Designing a minibinder against the Metallosphaera KEOPS Pcc1-like subunit

The target was the Pcc1-like subunit of the KEOPS complex from Metallosphaera, or possibly one domain of it. Its binding site combined an exposed strand edge with a neighboring helical face carrying both hydrophobic and charged side chains.

Target sequence: MIQRIRLEISTENPSEILNAIQVDNVELPEGMTIKMKENEKGVEIIVEMRYTDPRSILTLRNTVDEILEHVEMLERVLKSDSKL

Starting binder, 93 residues: SQNVVFPADAPLFRLEFVIIKEEPGMSEETKQAIKREFENLYEKLLRLRTFRIEKFEIELLDNGVKLTLTVLGVSEGVMEALRELKKVLFRIQ

This is the structural model for those sequences.
Amino acid sequence: MIQRIRLEISTENPSEILNAIQVDNVELPEGMTIKMKENEKGVEIIVEMRYTDPRSILTLRNTVDEILEHVEMLERVLKSDSKL
Amino acid sequence: SQNVVFPADAPLFRLEFVIIKEEPGMSEETKQAIKREFENLYEKLLRLRTFRIEKFEIELLDNGVKLTLTVLGVSEGVMEALRELKKVLFRIQ
Repeated sequence: MIQRIRLEISTENPSEILNAIQVDNVELPEGMTIKMKENEKGVEIIVEMRYTDPRSILTLRNTVDEILEHVEMLERVLKSDSKL
Repeated sequence: SQNVVFPADAPLFRLEFVIIKEEPGMSEETKQAIKREFENLYEKLLRLRTFRIEKFEIELLDNGVKLTLTVLGVSEGVMEALRELKKVLFRIQ
């Protein structure tokens, strides 16, 4: 069984978000890969796990949840700074 | 179509999930059972109002079934969709 998640994030601060996520993802679970790149619309993140059983979705979900929480927090901080 | 309203000051995420369940010699009965589980998932997802479904495609393969699911939402909505998907994956293992 192959599972792949592709996450697109629309942001005015793609470099800041990409750098923040890369630092936090140094230690990945075995069998997981994360590829990230900046594009004109923001940041694209591809998370893939191969040869997974149903329990592997729990690991994938936790990784996605952490990414979403970090982006949400960082976007709030960056929006606050831009209003100054 | 869904009538989903998103908070104005929260980031939006578009998440595409691709699942390929394959095994040698998968019977047509098993393919139809997996397809039915994915169709039931679609009906459950339509009742949730925390994300928008942008794609839901089921493809029958020679020895398997493929699901492509794309949702748009805030972080809580995206995670709710993943929780429902998890339940289905545990059923079709």

All structures and changes in binding described here were predicted by computation, and none was measured.

In the starting model, the binder's first strand paired with the target's strand edge: binder R14, E16, V18 and I20 made backbone hydrogen bonds to target E8, R6, R4 and I2, respectively. The binder's second helix lay along the target's helical face, from E72 past L68 and R61 to P54. Each trial was made on, and compared with, the best design up to that point, called the working design. All mutations were in the binder.

1. F13A came out behind in the prediction and was dropped. On the binder's first strand, phenylalanine had rested against target L7, I9, L68 and V71, a hydrophobic patch spanning strand and helix. With alanine, the binder could not be placed reliably. The ring probably tied the two parts of the site together in a way a methyl group could not.

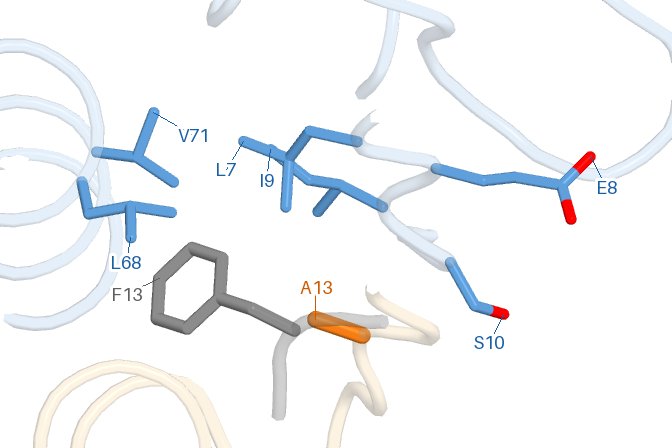
F13A, with the old side chain in gray, the new one in orange, and target residues including L7, I9, L68 and V71 in blue. Each close-up shows one of several predicted models, with close polar atoms joined by dashes; the text follows the consensus of the predictions, so the two can differ.

2. L12V left predicted binding about the same and was not kept. This loop leucine only grazed target E8 and S10, and valine made no consistent contact, so there seemed to be little at stake.

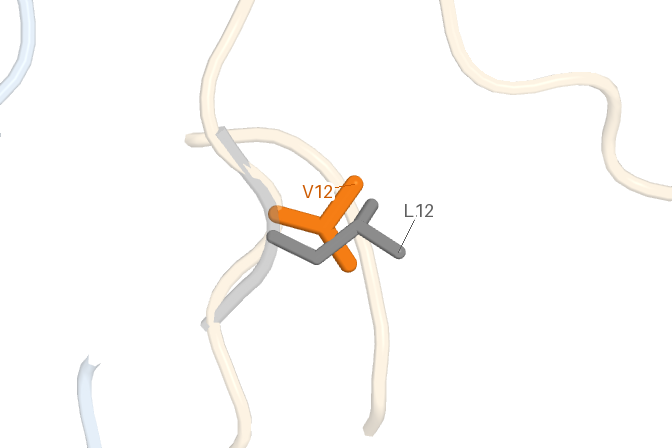
L12V, with no target residue near enough to be drawn.

3. S75R was predicted to boost binding and entered the working design. Serine, on the second helix, had touched target L68 and hydrogen bonded to E72. Arginine formed salt bridges with target D65 and E72 while lying against L68, E69 and E72. A long, positive side chain plausibly suited this surface, where acidic groups surrounded a leucine.

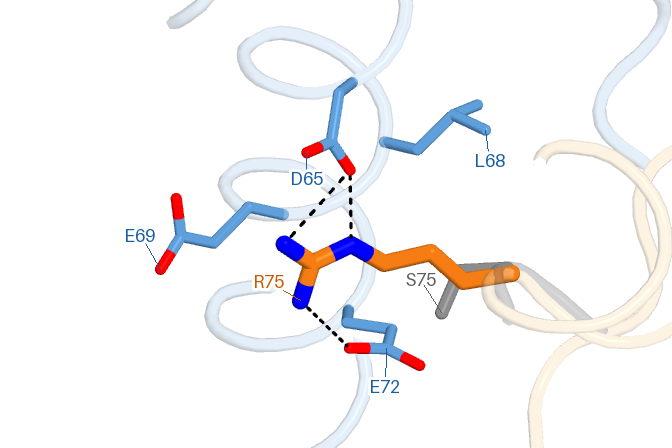
S75R beside target D65, L68, E69 and E72.

4. R75A gave a much poorer predicted binder, so arginine stayed. Alanine had neither the charge to pair with target D65 and E72 nor the length to cover L68 and E69. No dependable arrangement of the complex emerged, which suggested that this position helped to seat the helix.

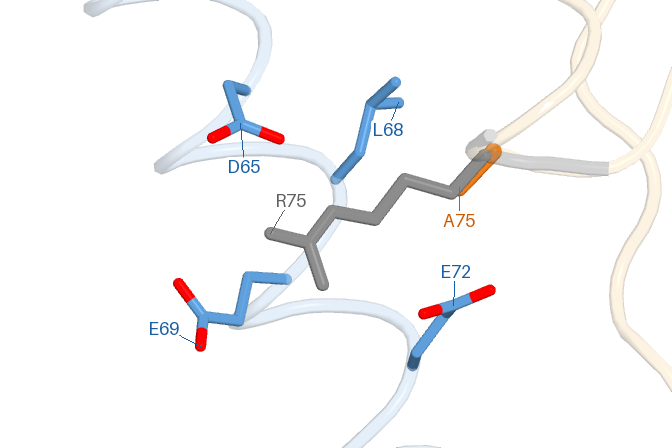
R75A with target D65, L68, E69 and E72.

5. R75K came out roughly level in the prediction, and arginine was retained. Lysine kept the salt bridge to target D65 and contact with L68 and E69, but lacked the bridge to E72. A positive charge on a flexible chain apparently supplied most of what was useful here.

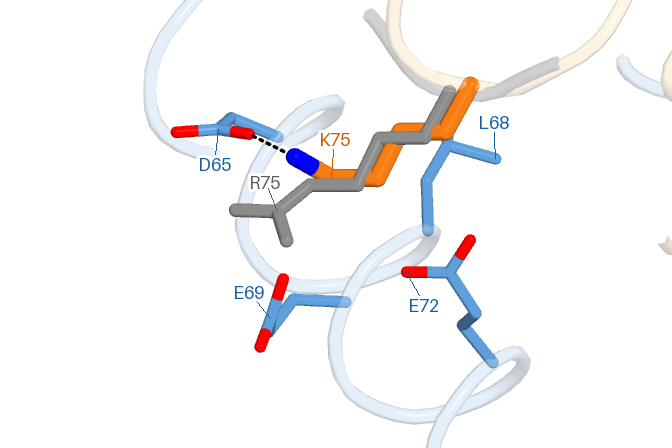
R75K near target D65, L68, E69 and E72.

6. R75Y was predicted to diminish binding sharply and was rejected. It removed the charge that had paired with target D65 and E72, and the binder's placement became uncertain. Read alongside alanine and lysine, tyrosine suggested that bulk could not stand in for a flexible, positive side chain.

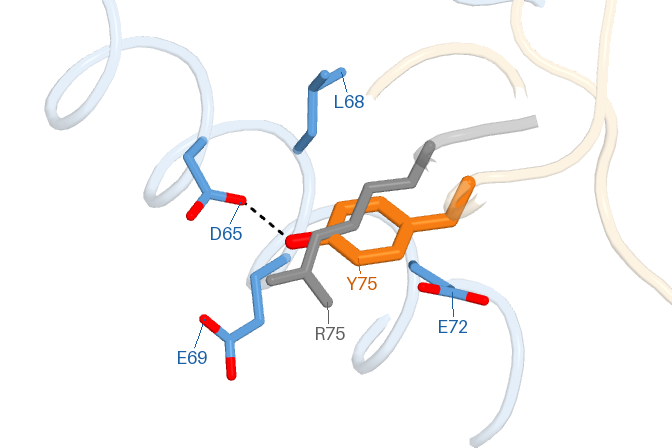
R75Y alongside target D65, L68, E69 and E72.

7. L82Q came out ahead in the prediction and was carried forward. In the working design, this second-helix leucine had contacted target I5 and R61, whereas glutamine contacted only R61. Elsewhere, binder L89 gained target M1, while binder M79 and K86 lost target R61 and L58, respectively. These contacts did not readily explain the gain, though a polar amide may have been more comfortable beside the charged target arginine.

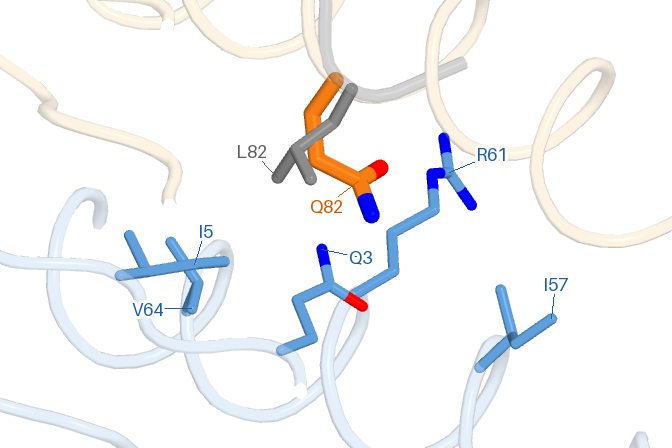
L82Q among target Q3, I5, I57, R61 and V64.

8. L15W fell far behind in the prediction and was discarded. The first-strand leucine had touched target I5, L7 and L68, and tryptophan exchanged L7 for V64. Binder M79 and R83 gained contact with target R61, but binder R14, M79 and L89 lost their packing against target E8, L68 and M1, respectively. The large ring probably crowded the interface and displaced its neighbors.

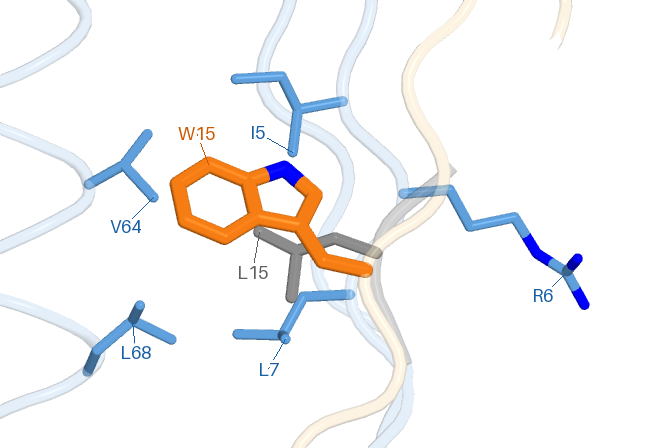
L15W with target I5, R6, L7, V64 and L68.

9. K21G made a poorer predicted binder and was not adopted. Lysine, on the first strand, had leaned against target M1, which glycine hardly reached. Binder L89 and Q93 also lost target M1 and P54, although binder K86 picked up target L58. Both the missing side chain and glycine's weak preference for strands could have loosened this end of the interface.

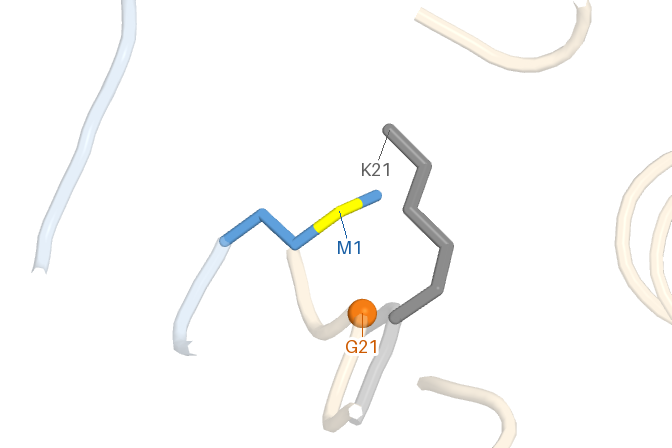
K21G next to target M1.

10. L89F made little difference to predicted binding, so leucine stayed. Late in the second helix, leucine had touched target M1, and phenylalanine reached Y51 and I57 as well. Meanwhile, binder F90 lost target L58, which may have offset the ring's wider reach.

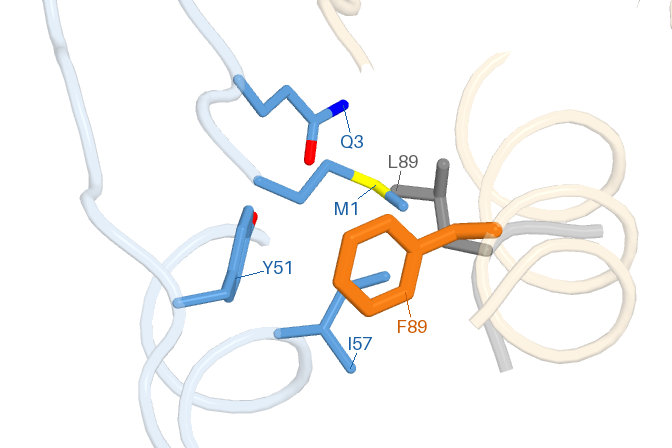
L89F near target M1, Q3, Y51 and I57.

11. Q82M was predicted to diminish binding, and glutamine remained. Methionine added target I5, L60 and V64 to the existing R61 contact, and binder M79 regained target R61. However, binder I19 and L89 both lost target M1. Like leucine, methionine touched more of the target yet ranked below glutamine, hinting that the position preferred a polar group.

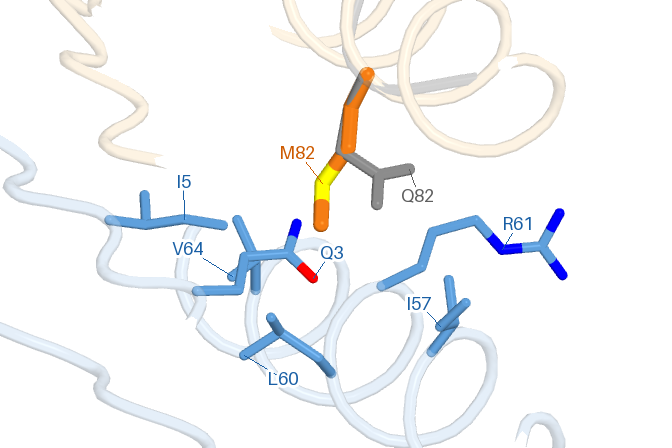
Q82M among target residues including I5, L60, R61 and V64.

12. V18E finished about even in the prediction and was not carried forward. Glutamate preserved the strand's backbone hydrogen bond to target R4 and added a salt bridge to it, while binder K86 gained target L58. The charge pair may have been offset by the cost of shedding water, or by giving up strand-friendly valine.

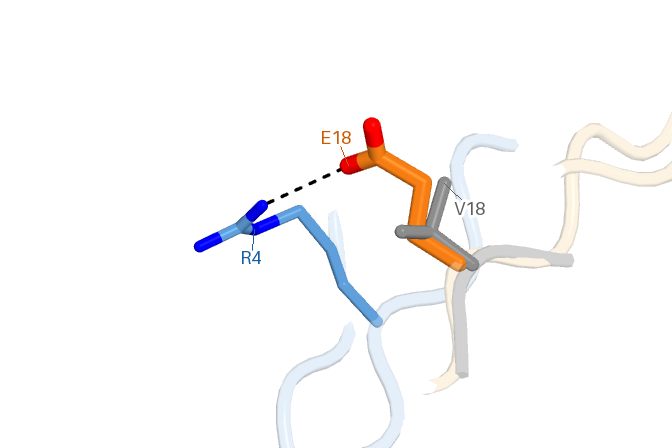
V18E beside target R4.

13. With K21M, the design came out behind in the prediction, so lysine was kept. Methionine still lay against target M1, and the only contact lost was between binder Q93 and target P54. Since glycine had also fallen short, lysine's charge may have mattered, but the contacts did not show how.

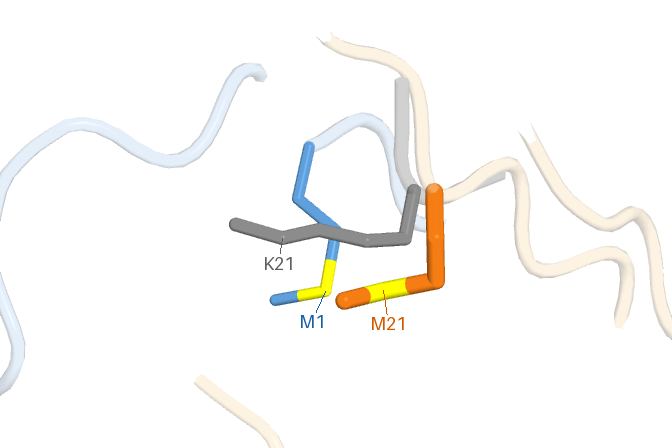
K21M alongside target M1.

14. K86E produced a better predicted binder, which became the working design. Lysine on the second helix had touched target I57 while holding its positive charge near target R61. Glutamate kept the I57 contact and both packed against R61 and formed a salt bridge with it. Binder M79 also regained that arginine. Turning repulsion into attraction was the likely source of the gain.

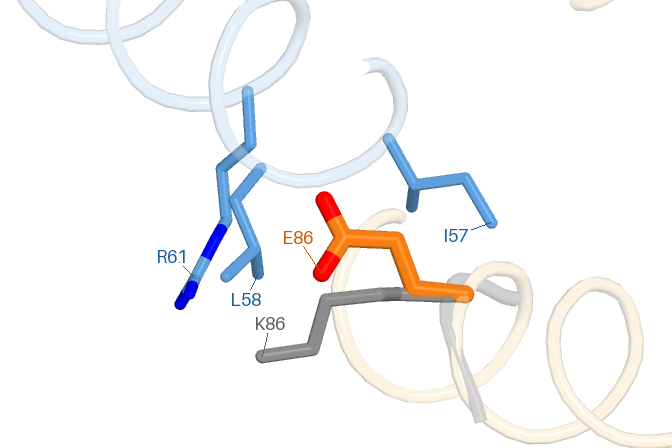
K86E with target I57, L58 and R61.

15. R83L had no clear effect on predicted binding and was set aside. This second-helix arginine had sat against target R61 despite their like charges, and leucine only brushed it. Any relief from repulsion may have been cancelled by the lost packing, with no new attraction to replace it.

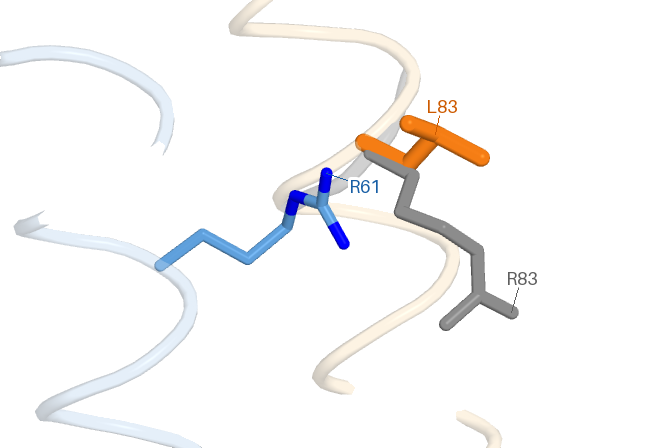
R83L next to target R61.

16. Q82D was about neutral in the prediction, leaving glutamine in place. The shorter aspartate traded glutamine's packing against target R61 for glancing contacts with Q3, I5 and R61, and formed no salt bridge. This fitted the idea that polarity counted for more than close packing here.

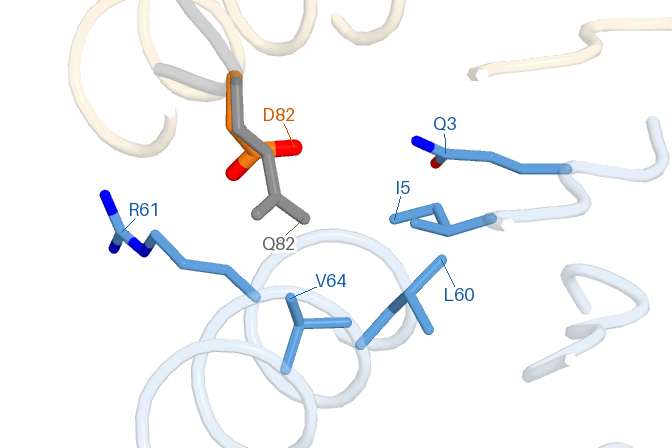
Q82D near target Q3, I5, L60, R61 and V64.

17. L15A was predicted to boost binding and joined the working design. Leucine had rested on target I5 and L7, while alanine only skimmed R6 and L7. The gains appeared on the second helix: binder V78 met target L68, binder M79 met target V64, and binder Q82 hydrogen bonded to target Q3, although binder F90 lost target L58. A small residue on the strand may have let the helix settle closer, consistent with tryptophan's large setback.

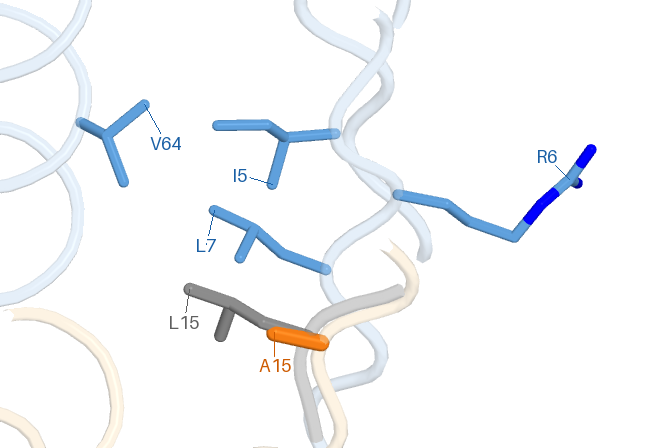
L15A among target I5, R6, L7 and V64.

18. I19V left the prediction essentially unchanged, and isoleucine stayed. Both side chains contacted target M1 and Q3 from the first strand. Both are branched residues suited to strands, and isoleucine's extra carbon appeared to add little.

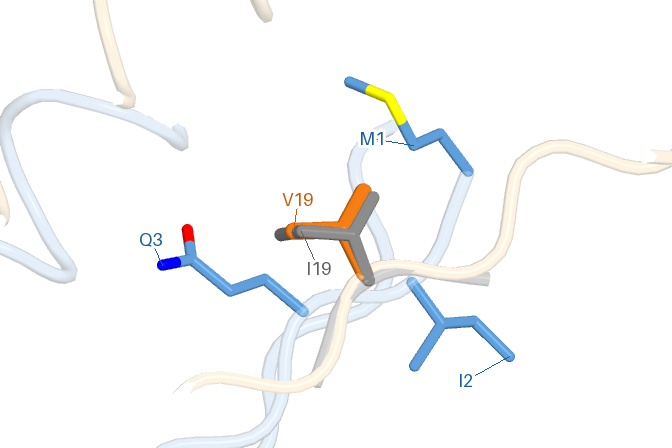
I19V beside target M1, I2 and Q3.

19. D62E gave a comparable predicted binder and was not kept. Neither acidic residue made a lasting contact with the target from this binder loop, which probably explained why length made no difference.

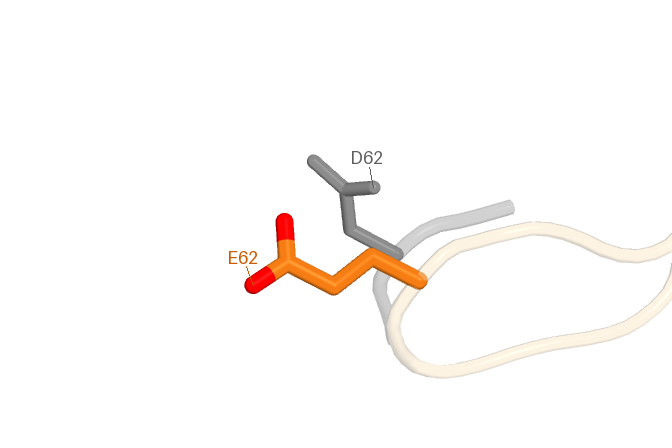
D62E, with no target residue within drawing distance.

The best design overall was L15A+S75R+L82Q+K86E. It came out far ahead of the start in the prediction, and its interface was modelled with confidence.

Final sequence: SQNVVFPADAPLFRAEFVIIKEEPGMSEETKQAIKREFENLYEKLLRLRTFRIEKFEIELLDNGVKLTLTVLGVREGVMEAQRELEKVLFRIQ

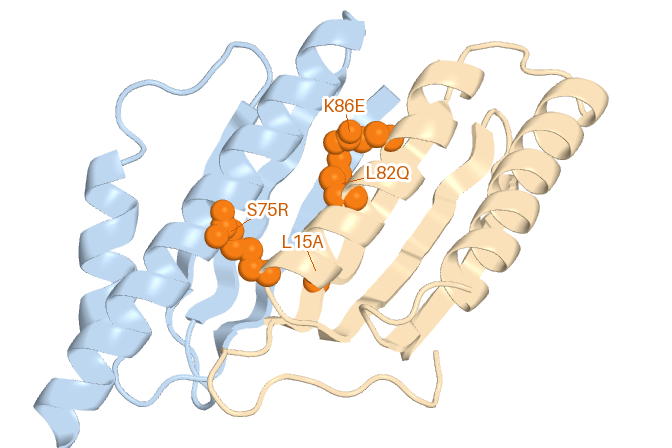
The whole final complex, with the target in pale blue, the binder in pale orange, and side chains that differ from the start as orange spheres.

Against this target, the predictions favored a paired strand supported by a helix with complementary charges. Binder R14, E16, V18 and I20 supplied the backbone pairing, with R14 and E16 also forming salt bridges to target E8 and R6. Along that strand, the preferred side chains were a large hydrophobic one at 13, facing target I9, L68 and V71, a small one at 15, and lysine at 21 beside target M1.

On the helix, the predictions favored arginine or lysine at binder 75 for the acidic patch around target D65 and E72, a polar residue such as glutamine or aspartate at binder 82, and glutamate at binder 86 opposite target R61. Binder V78, M79, L89 and F90 provided the surrounding hydrophobic contact.

The choices to avoid in the binder, going by the predictions, were alanine at 13, tryptophan at 15, glycine or methionine at 21, alanine or tyrosine at 75, leucine or methionine at 82, and a positive charge at 86. Extra contacts at binder 18 or 89 brought no clear predicted benefit, so each side chain was best judged together with its effect on the rest of the interface.